The target is the CRISPR-associated protein Cas2 from Alicyclobacillus.

Target sequence: MKRFLISAEFHTSSTTRKKVSRLLSSLGEVYQPQESLWIVYSDCTKDEIGKRVLSVMNSQDHVIVTNIGGVYYSGCDKDFNKYLTQHVNQH

Starting minibinder: MPRPLAEVLRELSPDGRIAAEILYRHLRKDNGRQVIAEVEAPDGTRANVRIRPDGLATIRPASEPFALN

A model of the two together, with the target as the first chain:
């Protein structure tokens, strides 16, 4: 399995974010540290994830998908950093 | 020693640079204190970067992780 960082910008619809979150959850284990930032652990390729996310987005919306290793995000709520340590960074 | 993020980005692969830039943007948006991430260097090896909201960053080989907290 690989870990992906997904960053999106939504300019026209608040419901699109929920569609993206639901889609990503169907592809693998998902962590959402911010409203438009996801970390996904999946067997999919980067291109497969990008294509599927774009399929539920509007034409004005933007997405970036890239590979990432472990991540620690200080300044977030304490439970999120514990979750990253146990589930994302240690896979 | 911390250096401007732009200098650290030049030491990363294109994908590593994209990841670091995304993380910095979101760190600033959330008013966070730092982010530490393992990203790709140009030779395909892994590197650890620590990014601060003031635009300073540090890079280390993956064998030399940053202390958390």

All structures and binding outcomes here are computed predictions, not measurements.

The first trial is H26→F, in the binder's second helix, where histidine hydrogen-bonds to the target's S7, Q34 and Y73 and rests against L37. Is the binder predicted to become less sticky toward the target?

No, stickier, and this variant becomes the baseline. Phenylalanine gives up the side-chain hydrogen bonds but nestles among the target's P33, Q34, L37, Y73 and F80. This largely nonpolar pocket probably prefers a hydrophobic ring.

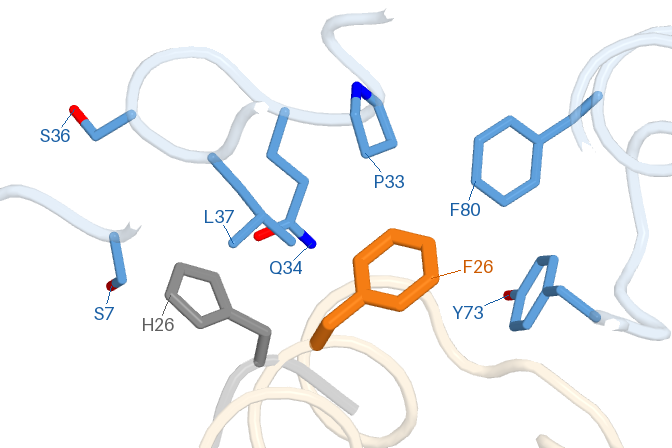
H26→F near the target's P33, Q34, L37, Y73 and F80, with the old side chain gray, the new one orange and target residues blue. In every panel, a dashed line is a polar contact in that particular model; some don't hold up in repeat predictions, and the text doesn't count them.

In the same helix, A19 grazes the target's L5, T66 and N67, while D30 hydrogen-bonds to and leans on its Y73. Do A19→S and D30→K together reduce predicted affinity?

Yes, sharply. The model finds no reliable binding arrangement, so there are no new contacts to read, and either edit could be responsible.

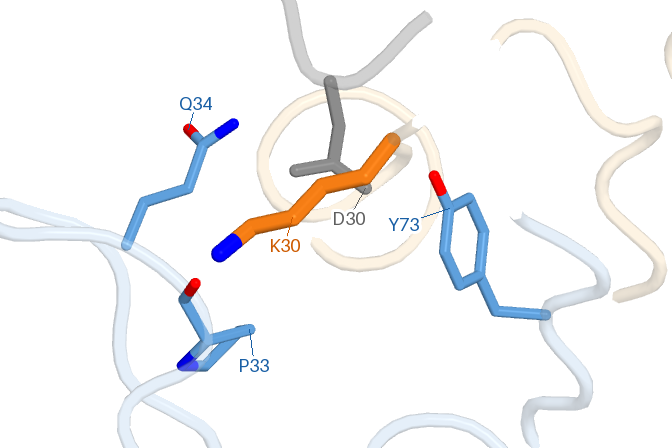
D30→K near the target's P33, Q34 and Y73, overlaid on the earlier pose.

The binder's loop residue G32 makes a backbone hydrogen bond to the target's Y73, and its first strand pairs with the target's Y72 through I36 and with G69 and G70 through E38. Does a variant with G32→I, I36→L and E38→L gain or lose predicted affinity?

It loses affinity. The strand stays paired, but I32 only rests against the target's Y73, and the binder's L27 and D30 lose their hold on that tyrosine. Replacing a flexible glycine may disturb the loop, though the edits cannot be separated.

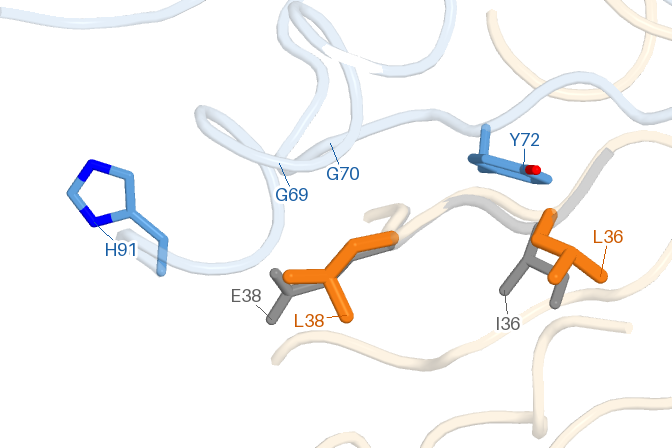
I36→L and E38→L beside the target's G69, G70 and Y72.

The next trial is A19→S alone, changing the helix alanine that skims the target's L5, T66 and N67. Is it expected to help, hurt or be neutral?

It hurts badly, leaving no dependable pose. Serine is more polar and less helix-friendly than alanine, which this baseline may be unable to accommodate. The edit is enough to account for the earlier loss alongside D30→K.

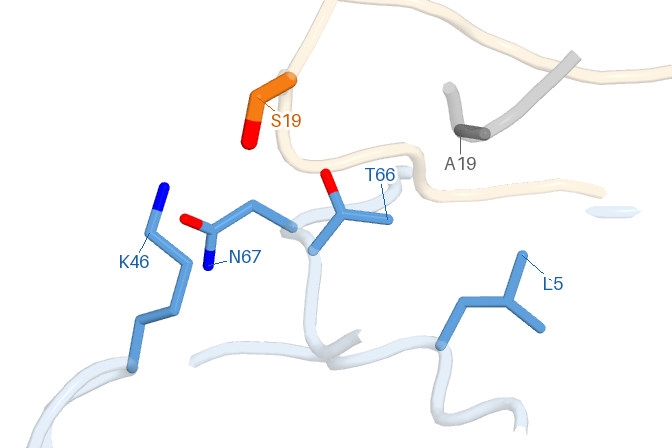
A19→S near the target's L5, T66 and N67, overlaid on the earlier pose.

How is predicted binding affected when A19→S, at that lightly touching helix position, is joined by P42→D, at a binder loop position with no lasting target contact?

Very negatively. Again the binder has no convincing placement, so the aspartate does not make up for the serine.

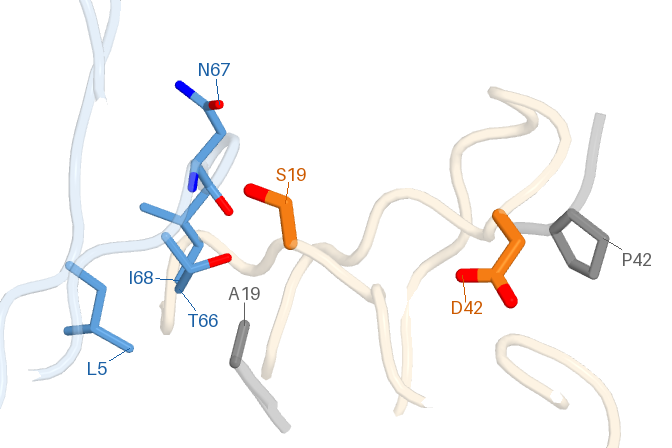
A19→S and P42→D, overlaid on the earlier pose, with the target's L5, T66, N67 and I68.

With D30→K alone, replacing the helix aspartate that bonds to the target's Y73, is the binder predicted to become less sticky?

No, about equally sticky, so the baseline stays. Lysine hydrogen-bonds to the backbone of the target's P33 instead, and the binder's F26 loses its backbone bond to the target's Q34. The exchange appears roughly even.

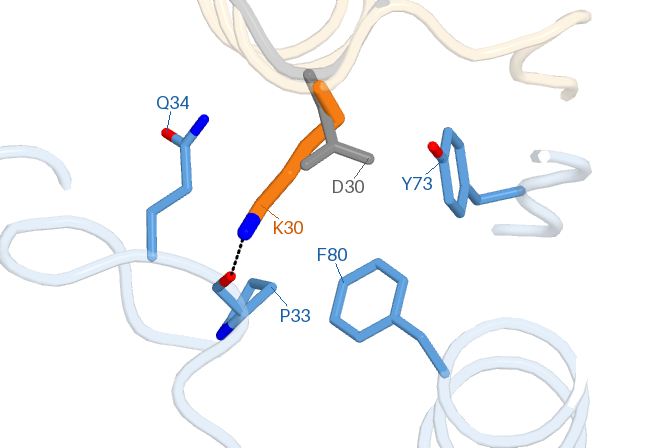
D30→K among the target's P33, Q34, Y73 and F80.

The binder's F26 fills the pocket around the target's L37 and Y73, and its E38 pairs with the target's G69 and G70. Do F26→V and E38→R reduce predicted affinity?

Yes, they reduce it. Arginine keeps the backbone pairing, while valine still touches the target's Q34, L37 and Y73 but falls short of P33 and F80. An underfilled pocket is a plausible cause, though the charge reversal may contribute.

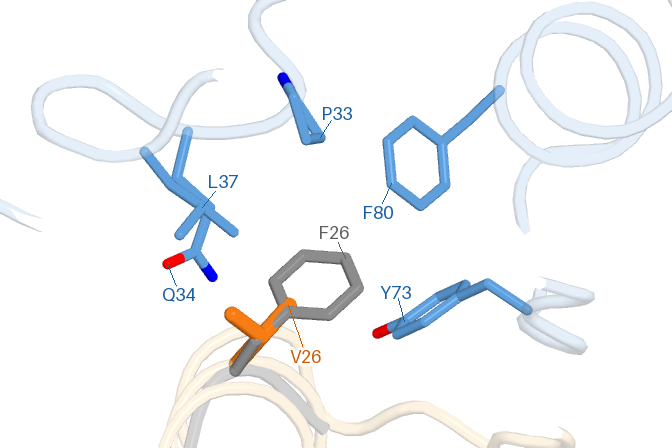
F26→V with the target's P33, Q34, L37, Y73 and F80.

Does P42→D by itself, replacing a loop proline that stays clear of the target, gain or lose predicted affinity?

Neither; affinity is about unchanged. The aspartate finds no steady partner here either, which likely explains the indifference.

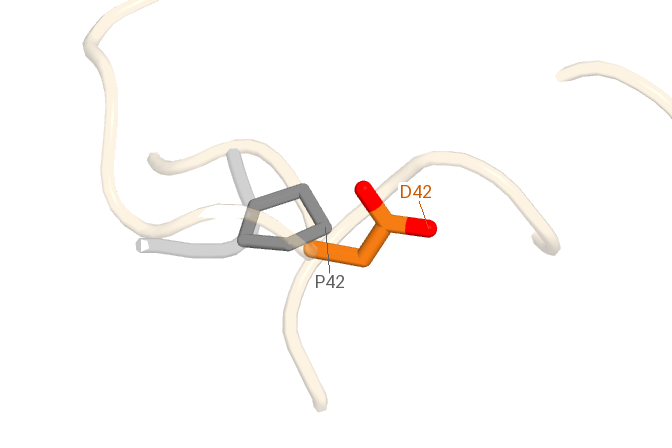
P42→D, with no target residue near enough to draw.

R33, on the binder's first strand, lies against the target's S74 and shares a backbone hydrogen bond with it. Should R33→P help, hurt or be neutral in the model?

It hurts. Proline touches the target's S74 and G75, but the hydrogen bond is gone. Proline has no backbone NH to donate and fits poorly into strands, so it probably frays the pairing.

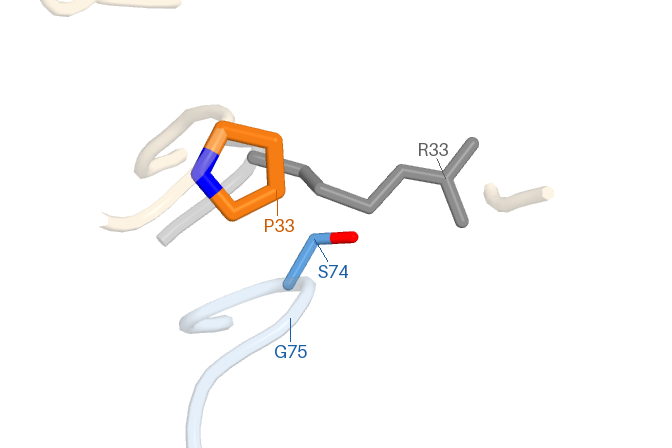
R33→P beside the target's S74 and G75.

How is predicted binding affected by K29→V, where the binder's helix rests a lysine against the target's Q34?

It isn't, really. The shorter valine only brushes that glutamine, suggesting that the contact contributes little.

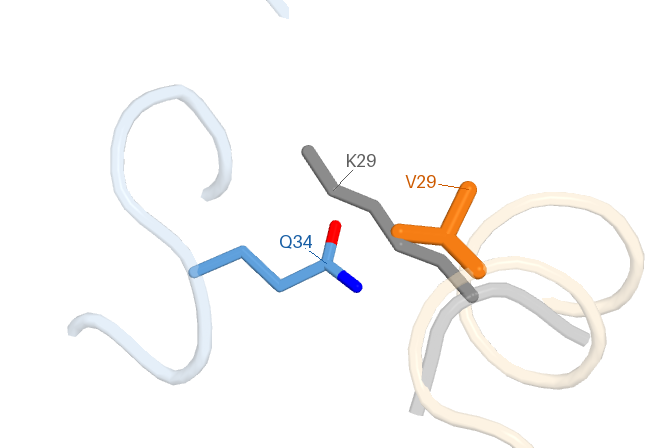
K29→V beside the target's Q34.

This trial combines G16→A and A19→S in the helix with P42→D in the loop. G16 and P42 have no stable target contacts, and A19 just reaches the target's L5, T66 and N67. Is the binder predicted to become less sticky?

No, much stickier, and all three edits enter the baseline. S19 hydrogen-bonds to the target's T66, D42 forms a salt bridge with its K46, and the binder's E40 settles against the target's N67. A16 makes no steady contact, yet it is the only difference from the pairing of A19→S and P42→D that fared so poorly. Alanine favors helices far more than glycine does, so it may steady the helix enough for the polar contacts to form. Whether it would help alone is untested.

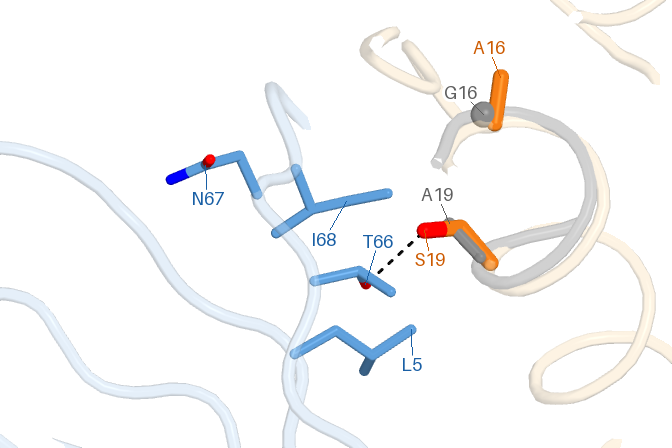
G16→A and A19→S near the target's L5, T66, N67 and I68.

The binder's D30 now contacts the target's Y73 and forms a salt bridge with its K82, while E38 still pairs with the target's G69 and G70. Do D30→K and E38→D reduce predicted affinity?

No, they raise it, and both are carried forward. K30 bonds to the backbone of the target's P33 and lies along Y73, and D38 preserves the pairing. The binder's F66 also comes to rest on the target's G70, V71 and Y72, which may explain the gain. D30→K was neutral on an earlier baseline and E38→D has no trial of its own, so neither can take sole credit.

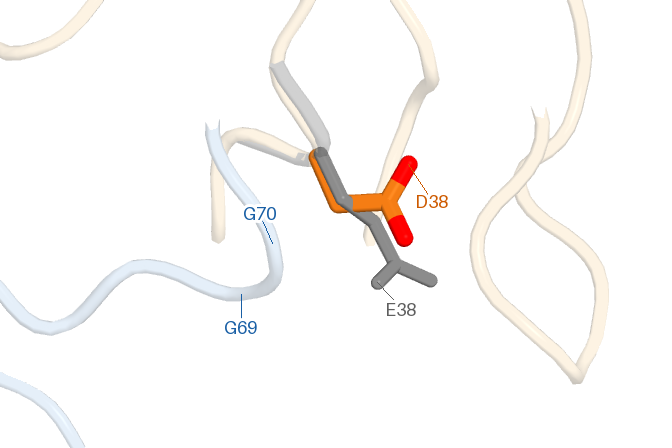
E38→D beside the target's G69 and G70.

The binder's strand residue V39 lightly touches the target's I68, and its loop residue F66 covers the target's G70, V71 and Y72. Does a variant with V39→R and F66→H gain or lose predicted affinity?

It loses a great deal, and no trustworthy pose emerges. Both edits replace hydrophobic side chains with polar ones, which could weaken the interface or the binder's own fold.

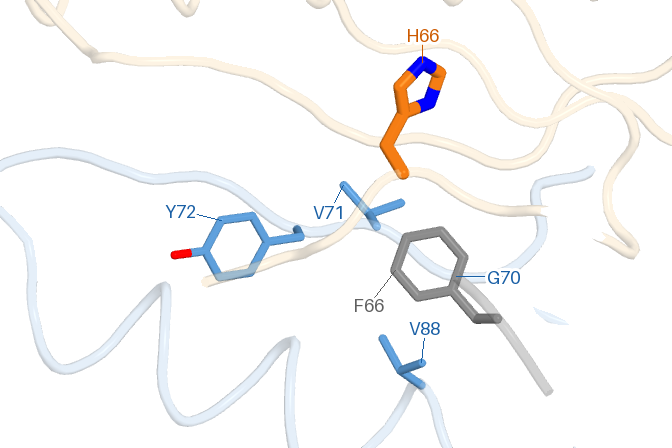
F66→H near the target's G70, V71 and Y72, overlaid on the earlier pose.

The helix leucines L23 and L27 meet the target's L5 and Y73 respectively, and the strand's I36 sits against its Y72. Are L23→W, L27→S and I36→K together expected to help, hurt or be neutral?

They hurt severely, and the model cannot place the binder with confidence. Tryptophan may be too bulky, while serine and lysine remove hydrophobic surface beside the tyrosines. Their separate effects are unknown.

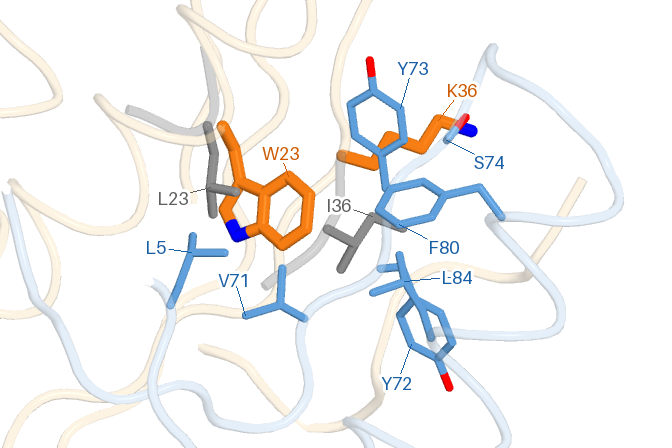
L23→W and I36→K near the target's L5, V71, Y72 and Y73.

How is predicted binding affected by I22→A and I36→Q, when the helix's I22 fits against the target's L5, S7 and I64 and the strand's I36 against its Y72?

Very negatively, with no well-defined complex. Alanine probably leaves a gap under the helix, and glutamine may be a poorer cover for the tyrosine ring. Either or both could matter.

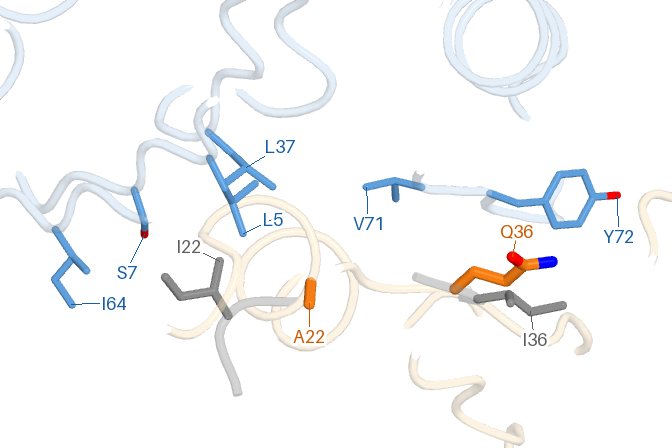
I22→A and I36→Q near the target's L5, S7, I64 and Y72, overlaid on the earlier pose.

F26→H restores the original helix residue where phenylalanine contacts the target's P33, Q34, L37 and Y73. Is the binder predicted to become less sticky?

Yes, far less sticky. Histidine hydrogen-bonds to the target's Q34 and touches L37 but misses P33 and Y73, and the binder's L27 and K30 also slip off that tyrosine. This single edit supports the inference that hydrophobic filling is worth more here than a hydrogen bond.

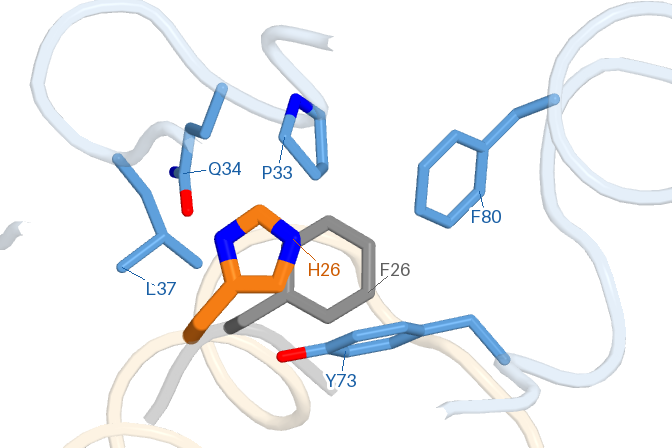
F26→H with the target's P33, Q34, L37, Y73 and F80.

The binder's G32 skirts the target's Y73, S74 and G75, its I36 pairs with and leans on the target's Y72, and its F66 lies over the target's G70 to Y72. Do G32→I, I36→D and F66→V reduce predicted affinity?

Yes, greatly. D36 keeps the backbone bond but loses the packing against the target's Y72, V66 has no lasting contact, and I32 merely grazes the target's S74. The binder's L27 and K30 also leave the target's Y73. Uncovering both tyrosines is a likely cost, though no single edit can be blamed.

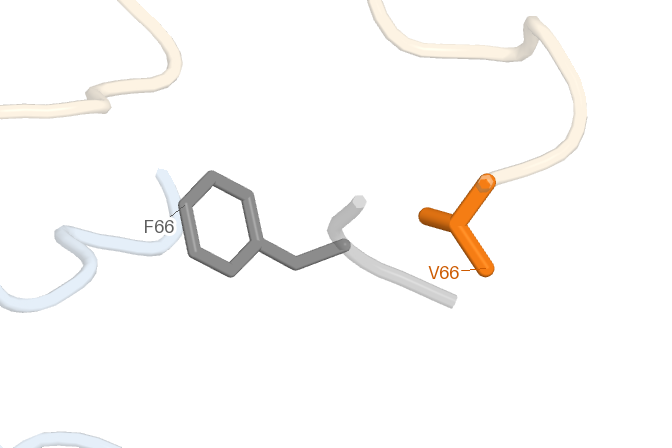
F66→V, with the old binder overlaid on the new pose and no target residue near enough to draw.

In the helix, L23 touches the target's L5 and F26 occupies the pocket by its L37 and Y73, while the strand's R33 pairs with its S74. Does a variant with L23→I, F26→Q and R33→L gain or lose predicted affinity?

It loses heavily, and its placement is unresolved. Losing the ring at 26 is a natural suspect, given the histidine and valine results, but the other edits may share the blame.

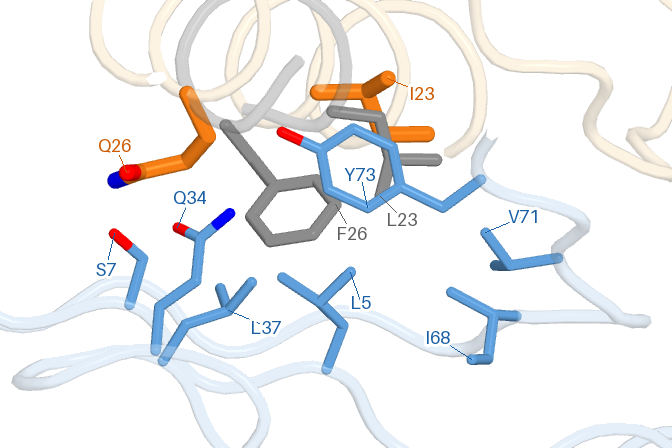
L23→I and F26→Q near the target's L5, Q34, L37 and Y73.

The best design overall is the baseline reached with D30→K and E38→D, which also carries G16→A, A19→S, H26→F and P42→D. It is predicted to bind far better than the start, through a confidently modelled interface.

Its sequence is: MPRPLAEVLRELSPDARISAEILYRFLRKKNGRQVIADVEADDGTRANVRIRPDGLATIRPASEPFALN

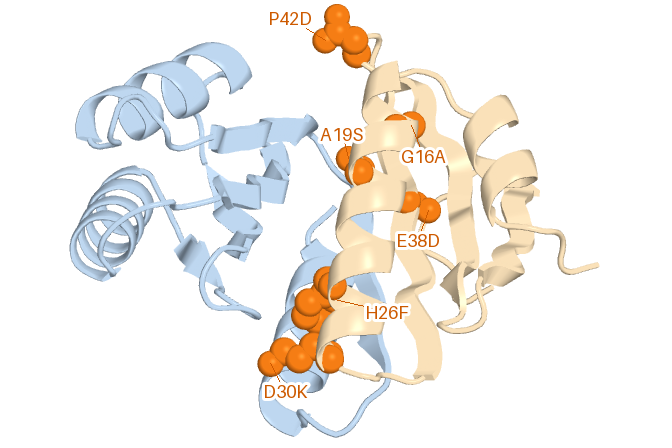
The final complex, with the target pale blue, the binder pale orange and side chains that differ from the start as orange spheres.

What, then, does this target want from a binder? The predictions favor a helix with a hydrophobic face, beside a strand paired with the target's G69 to S74. The clearest preference is phenylalanine at binder position 26, filling the pocket at the target's P33, Q34, L37 and Y73. The binder's I18, I22, L23 and L27 cover the target's L5, I64, T66 and Y73, while its I36, F66 and L68 cover the target's Y72. Keeping these hydrophobic appears wise, though that evidence comes from combined edits or from contacts alone.

Among polar contacts, the predictions favor acidic residues at binder positions 15 and 42 facing the target's K46, and at 40 facing its K2. Serine at 19 bonds to the target's T66, but is favored only in the company of alanine at 16. Binder positions 29 and 30 tolerate the changes tried, and 38 keeps its backbone pairing with varied side chains. The predictions argue against proline at 33, smaller or polar residues at 26, and combinations that strip the hydrophobic cover from the target's Y72 and Y73.